Designing a minibinder against a Streptomyces purine catabolism regulatory protein

A tyrosine on one of the target's helices offers a broad aromatic ring to a binder, with nonpolar residues and a few charges nearby. The target is a purine catabolism regulatory protein from Streptomyces, possibly a single domain of it, and the binder has 83 residues. Every structure and outcome here comes from computer prediction, and none from a laboratory measurement.

Target sequence: MADLVRSVLVPLQQARGGAQPLLETLTAYFDSGCVAAEAARRLSLSVRAFTYRLERIQHLTGANPADPVHRYTLQTAVIGARLLDWPAKTL

Starting binder: SKREIRREILRAMRELDELIEKVEAGLDEVEILKKNAGDDDAEQIKSLKSILKRQVDILVQNRKNLKKLKKILDEEIAEEENN

This is the structural model for those sequences.
């Protein structure tokens, strides 16, 4: 489990605010059924700001959250991170 | 909460099962195309088959990883209920 989080999500730590805001972005996206407008509303973001975060995630991880196959790789890793309490706890 | 995470895992596994079925049906269609197409389209059919097989492999692996996470989570929930 830690290896999956490390390989997929650790690159998010390169973001200016750390990995946590981008992890919250992914969680909202998946909880909304991958509907950007719904996820943006839940995070109190404009759709443009939300979409920019998804682009940042794709650039950092190499996985497109909107791709129906890549999505599950990201979602599995995000669930793993939540169970490990990452990034609050180190891997 | 851990019960909320468990619900998310179950939902994702159901969605993966549905998507795996769709991609596997696509592989069946590629086999039909292979029988009916002659040699003119053989390279394109090989490429499509390769893509669909890789997609199935990725989806199946994610389903396995989610099942593993669910086992860990179920054990943690049981331990908390005993404390």
């Amino acid at each position: 489990m830690a290896d999956l989080v490390r390989s997929v999500l650790v690159p998010l730590q390169q973001a200016r605010g750390g990995a946590q805001p981008l992890l919250e972005t992914l969680t909202a996206y998946f909880d909304s059924g991958c509907v950007a407008a719904e996820a943006a509303r839940r995070l109190s973001l404009s759709v443009r700001a939300f979409t920019y975060r998804l682009e940042r995630i794709q650039h950092l991880t190499g996985a497109n959250p909107a791709d129906p196959v890549h999505r599950y790789t990201l979602q599995t890793a995000v669930i793993g991170a939540r169970l490990l309490d990452w990034p609050a706890k180190t891997l | 909460s851990k019960r909320e995470i468990r619900r998310e895992i179950l939902r994702a596994m159901r969605e993966l099962d549905e998507l795996i079925e769709k991609v596997e049906a696509g592989l069946d269609e590629v086999e039909i195309l292979k029988k009916n197409a002659g040699d003119d389209d053989a390279e394109q059919i090989k490429s499509l088959k390769s893509i669909l097989k890789r997609q199935v492999d990725i989806l199946v692996q994610n389903r396995k990883n989610l099942k593993k996470l669910k086992k860990i989570l179920d054990e943690e929930i049981a331990e908390e209920e005993n404390n």

The binder's first helix lies against the target's Arg71, Tyr72, Ile79, Arg82 and Leu83, while its second runs from the target's Val69 past Thr73 and Thr76 to Leu83. Each step makes one or more replacements in the binder and is compared with the template, the best design so far.

What happens on changing lysine 2 to tyrosine, where the lysine has no consistent contact with the target? Predicted binding is about the same, and the template stays. The tyrosine only grazes the target's Leu83, and although binder Glu8 now rests on the target's Ile79, these additions seem too marginal to matter.

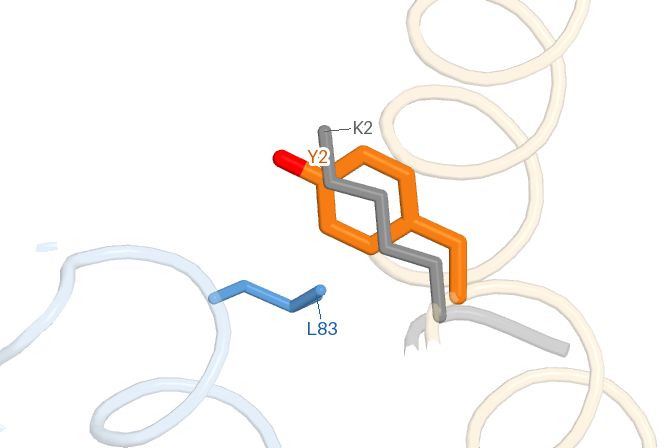
Lysine 2 to tyrosine near Leu83, with the old side chain in gray, the new one in orange and target residues in blue. Only one of the repeated predictions is pictured each time, with dashes for its possible hydrogen bonds; the text counts only contacts that most of the models share.

How does the binder respond to leucine 16 to isoleucine together with asparagine 62 to lysine? Both original residues lie against the target's Tyr72, and the asparagine also touches and hydrogen bonds to its Thr73. The variant is predicted to bind far more weakly and is dropped. It cannot be placed reliably on the target. A differently branched side chain or a long, charged one could disturb the fit around the ring, but their effects cannot be separated.

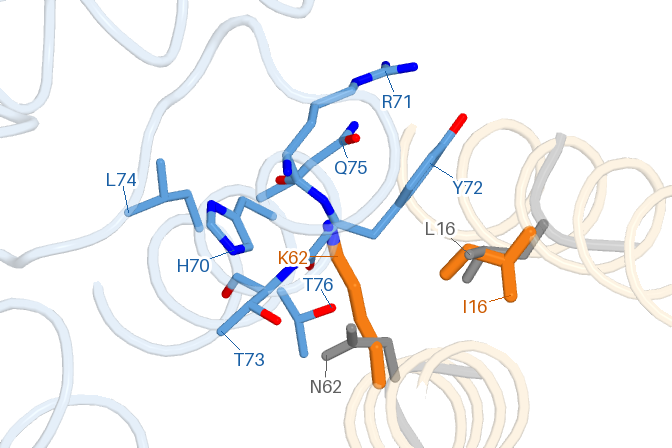
Leucine 16 to isoleucine and asparagine 62 to lysine, overlaid on the template's pose near the target's Tyr72, Thr73 and Thr76.

What follows from pairing glutamate 8 to aspartate with leucine 73 to arginine? The glutamate forms a salt bridge with the target's Arg82 while sitting near its similarly charged Asp31, and the leucine brushes its Leu83. The pair underperforms in silico and is set aside, with its position on the target uncertain. Aspartate may be too short for the salt bridge, or arginine may suit the nonpolar Leu83 poorly.

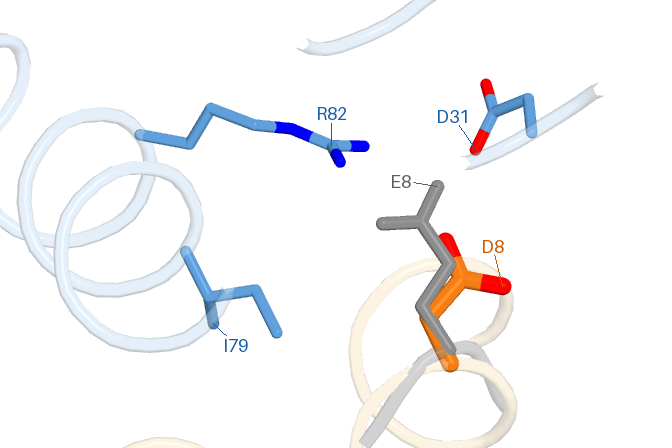
Glutamate 8 to aspartate beside the target's Asp31, Ile79 and Arg82.

What about glutamate 8 to arginine with leucine 19 to serine? The glutamate lies between the target's Asp31 and Arg82, and the leucine leans on its Tyr72. Predicted binding is much weaker, so the template stands. No dependable pose emerges. Arginine might attract Asp31 but repel Arg82, while serine offers little to cover the ring, and either change could be responsible.

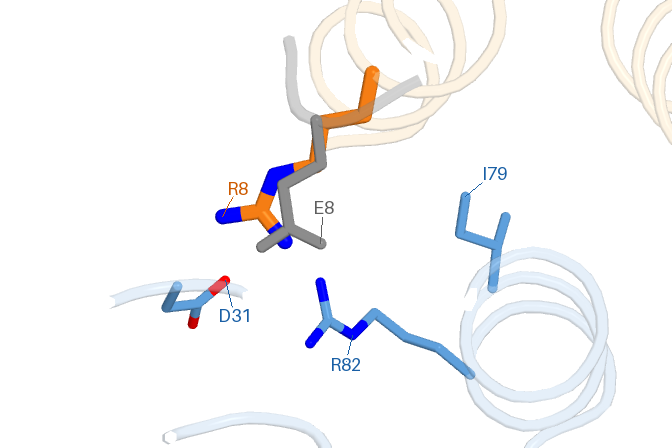
Glutamate 8 to arginine among the target's Asp31, Ile79 and Arg82.

How does leucine 19 to glutamate fare alone, at that same contact with the target's Tyr72? It is predicted to improve binding and becomes the template. Glutamate still lies against the ring, probably through its methylene groups, which would leave its charge free to face water. Binder Leu59 now reaches Tyr72 too, and binder Glu15's hydrogen bond to that residue becomes a backbone one. This resettling may explain the gain.

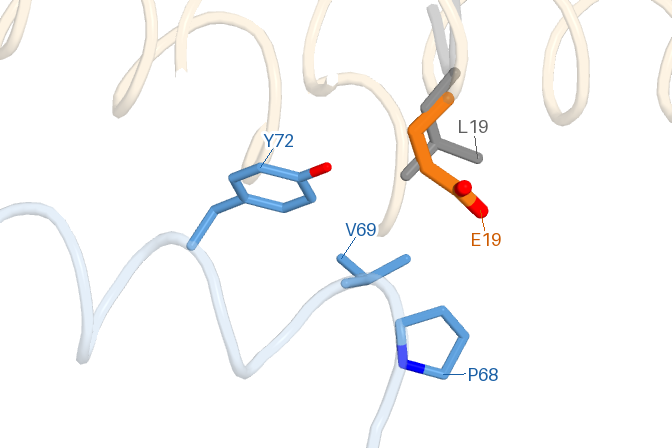
Leucine 19 to glutamate near the target's Pro68, Val69 and Tyr72.

Does serine 47 to aspartate matter, at a second-helix position with no persistent target contact? Predicted binding is essentially unchanged, and the replacement is not kept. Aspartate makes no lasting contact either, so its charge presumably has little to act on.

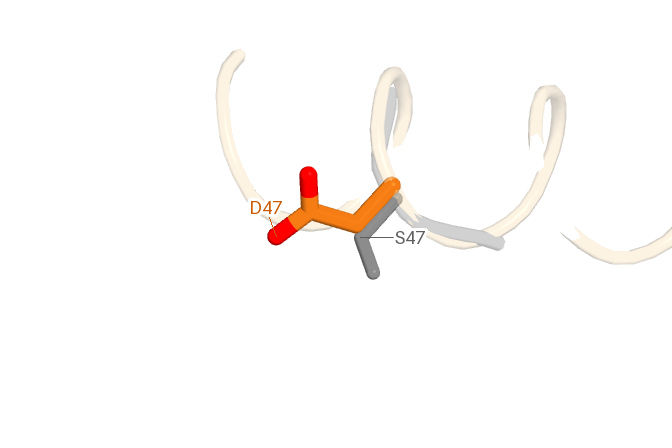
Serine 47 to aspartate, with no target residue near enough to show.

What is the effect of isoleucine 58 to leucine, where the isoleucine sits against the target's Val69? The variant is predicted to bind more weakly and is discarded. Leucine still touches Val69, so the contacts do not explain the loss, though its different branching may fit less snugly.

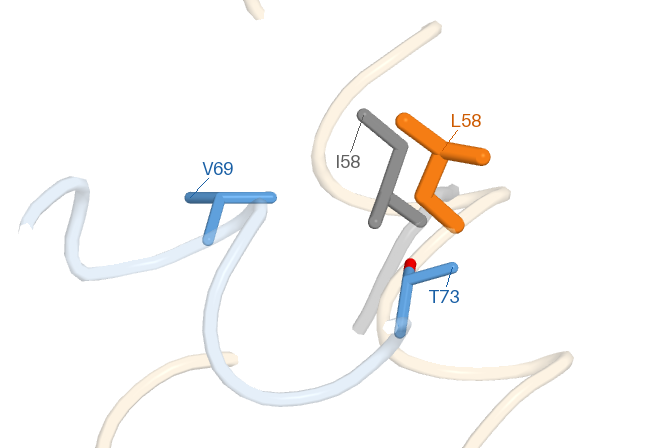
Isoleucine 58 to leucine beside the target's Val69 and Thr73.

What does leucine 16 to histidine do, given that the leucine rests on the target's Tyr72? It is predicted to impair binding severely, and the template is retained. The model finds no convincing placement for this variant. Because the replacement is made alone, it shows that position 16 is sensitive, probably because a flat, polar ring cannot reproduce leucine's nonpolar fit.

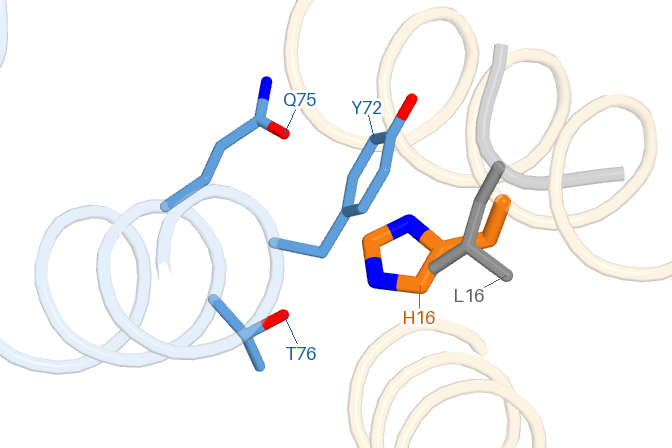
Leucine 16 to histidine near the target's Tyr72, Gln75 and Thr76.

How about leucine 73 to alanine, where the leucine in the current template presses against the target's Leu83? Predicted binding is much stronger, and this variant becomes the template. Alanine only skims Leu83, but binder Lys2 now lies against it. Farther along, binder Leu16 gains a backbone hydrogen bond with the target's Tyr72, and binder Glu19 meets its Pro68. Removing bulk at one end may let the whole binder seat better.

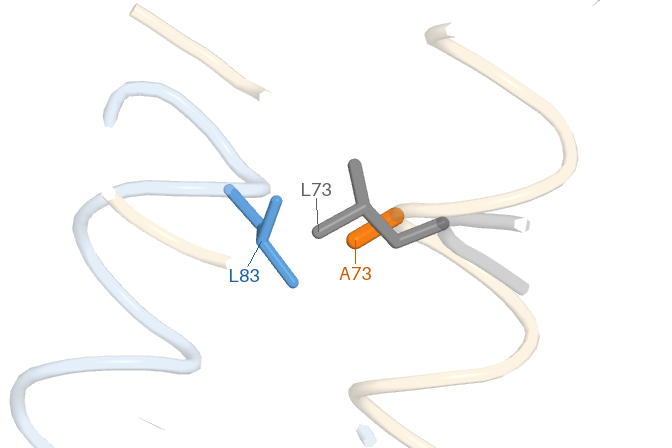
Leucine 73 to alanine beside the target's Leu83.

What comes of isoleucine 5 to methionine, where the isoleucine contacts the target's Arg82 and Leu83? The variant underperforms badly in silico and is dropped. Methionine reaches the same partners, but binder Glu19 loses the target's Pro68. That says little about so large a loss, although a compact, branched side chain may hold this end more firmly than a flexible one.

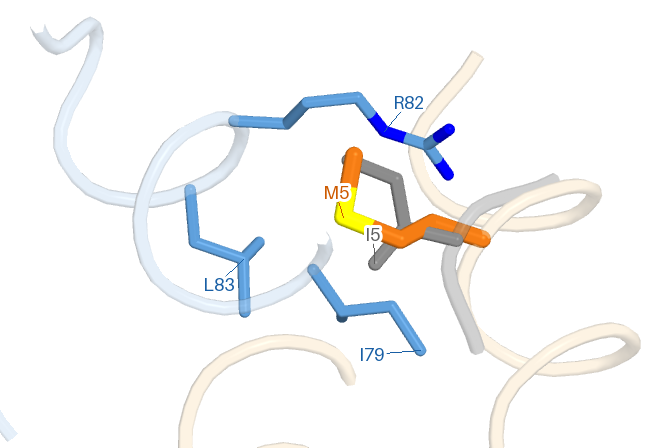
Isoleucine 5 to methionine near the target's Ile79, Arg82 and Leu83.

What results from glutamate 8 to methionine? In this template, the glutamate's notable feature is its closeness to the like charge of the target's Asp31. Predicted binding hardly moves, so glutamate stays. Methionine lies along the target's Ile79 and Arg82. It removes the repulsion from Asp31 but also any attraction to Arg82, and these effects may roughly cancel.

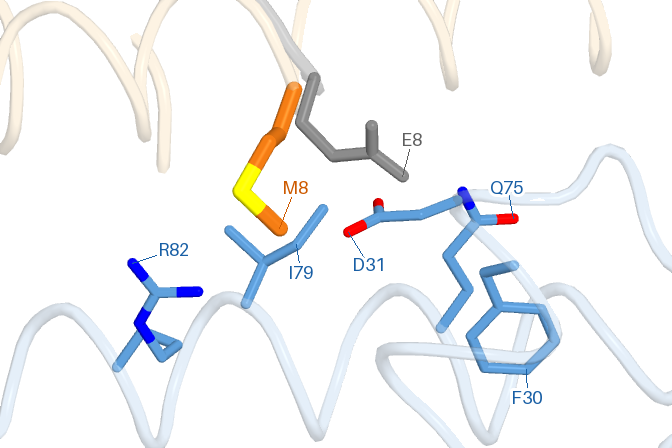
Glutamate 8 to methionine among the target's Asp31, Ile79 and Arg82.

How do alanine 12 to leucine and leucine 66 to tyrosine fare together? The alanine lightly touches the target's Tyr72 and Gln75, and the leucine covers its Thr76. The design is predicted to bind far more weakly and is not carried forward. Its pose is unresolved. Both replacements add bulk in the middle of the interface, so crowding is plausible, though neither can be singled out.

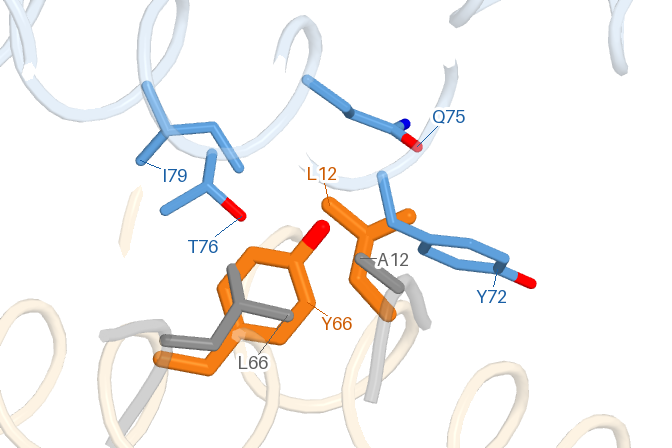
Alanine 12 to leucine and leucine 66 to tyrosine around the target's Tyr72, Gln75, Thr76 and Ile79.

What changes with leucine 59 to methionine, where the leucine spans the target's Val69 and Tyr72? Predicted binding is far weaker, and leucine stays. Methionine keeps Val69 but loses Tyr72, and binder Leu16's backbone hydrogen bond with that tyrosine disappears. Leucine's forked tip probably fills this corner better than an unbranched chain.

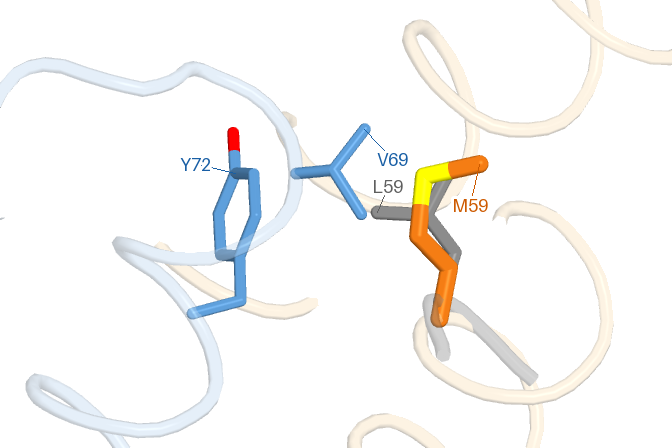
Leucine 59 to methionine beside the target's Val69 and Tyr72.

What happens with glutamate 19 to asparagine plus leucine 66 to alanine, which alter contacts with the target's Pro68 and Thr76 respectively? The pair is predicted to impair binding greatly and is rejected. Asparagine hydrogen bonds to the target's Tyr72, while alanine has no stable contact, even as binder Asn62 reaches Thr76. Binder Glu15 trades its backbone hydrogen bond with Tyr72 for another kind, binder Leu16 loses its own, and binder Leu69 leaves the target's Gly80. A gap over Thr76 is a plausible cause, but the asparagine may contribute.

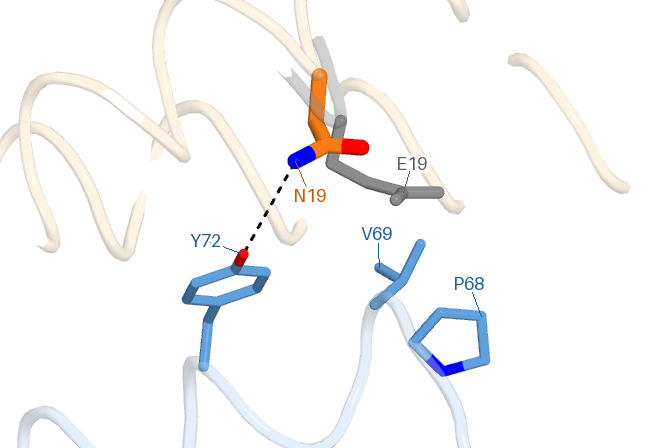
Glutamate 19 to asparagine near the target's Pro68, Val69 and Tyr72.

And glutamate 19 to leucine with leucine 69 to phenylalanine? The glutamate touches the target's Pro68, and the leucine lies among its Met1, Thr76, Ile79, Gly80 and Leu83. This design outperforms the template in silico and takes its place. Leu19 returns to the target's Tyr72, while Phe69 gives up Ile79 and adds Leu4. Binder Leu66 picks up Ile79 and binder Ile58 reaches the target's His70, though binder Lys2 leaves Leu83 and the backbone bonds to Tyr72 give way to Glu15's original hydrogen bond. Phenylalanine may fill the room left by the target's tiny Gly80, but neither replacement is tested alone here.

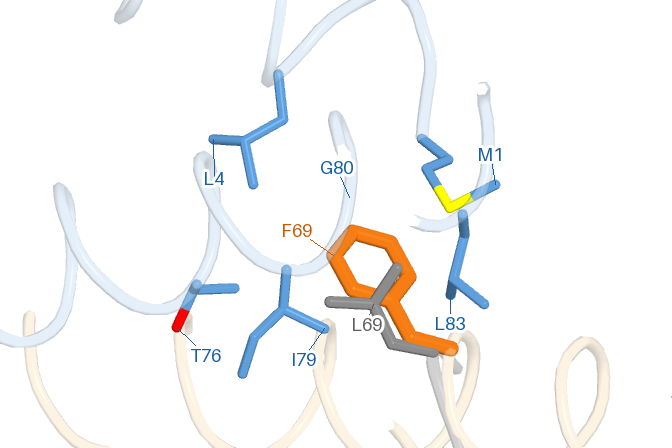
Leucine 69 to phenylalanine among the target's Met1, Leu4, Thr76, Ile79, Gly80 and Leu83.

What is the effect of glutamate 8 to tyrosine, with the glutamate again forming a salt bridge to the target's Arg82 near its Asp31? Predicted binding is much weaker, and the template holds. Tyrosine rests on both charged residues without the salt bridge, while binder Ile58 and Leu66 lose the target's His70 and Ile79. Since uncharged methionine is tolerated in an earlier template, the rigid ring's bulk may matter more than the missing charge.

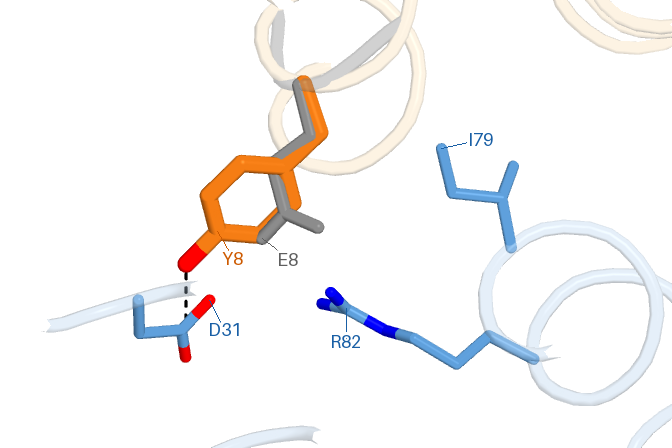
Glutamate 8 to tyrosine near the target's Asp31, Ile79 and Arg82.

The best design overall carries leucine 73 to alanine and leucine 69 to phenylalanine, with position 19 back at its original leucine. It is predicted to bind far more tightly than the starting binder, and its interface is modelled with confidence.

Final binder: SKREIRREILRAMRELDELIEKVEAGLDEVEILKKNAGDDDAEQIKSLKSILKRQVDILVQNRKNLKKFKKIADEEIAEEENN

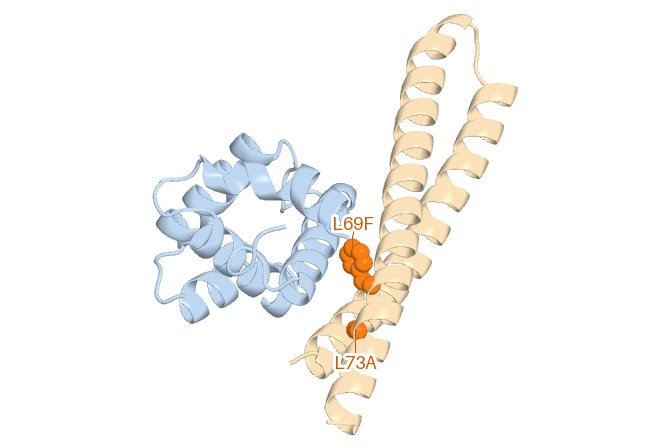
The final complex, with the target in pale blue, the binder in pale orange and side chains that differ from the start as orange spheres.

The predictions favor a binder that surrounds the target's Tyr72 and Val69 with branched nonpolar side chains: Leu16, Ile58 and Leu59. Binder position 19 accommodates leucine or glutamate, both long enough to lie against the ring. Polar anchors accompany this packing, with binder Glu15 pairing with the target's Arg71 and binder Asn62 hydrogen bonding to its Thr73 and Thr76, though neither is tested alone.

Toward the other end, they favor binder Ile5 against the target's Arg82 and Leu83, Ile9 and Leu66 on its Ile79, and a small residue at binder position 73. Phenylalanine at 69 suits the best design's contact with the nonpolar patch around the target's Gly80, and position 8 takes glutamate or methionine. The replacements to avoid are histidine at 16, methionine at 5 or 59, leucine at 58 and tyrosine at 8. On paired evidence only, the predictions also discourage enlarging position 12 or resizing position 66.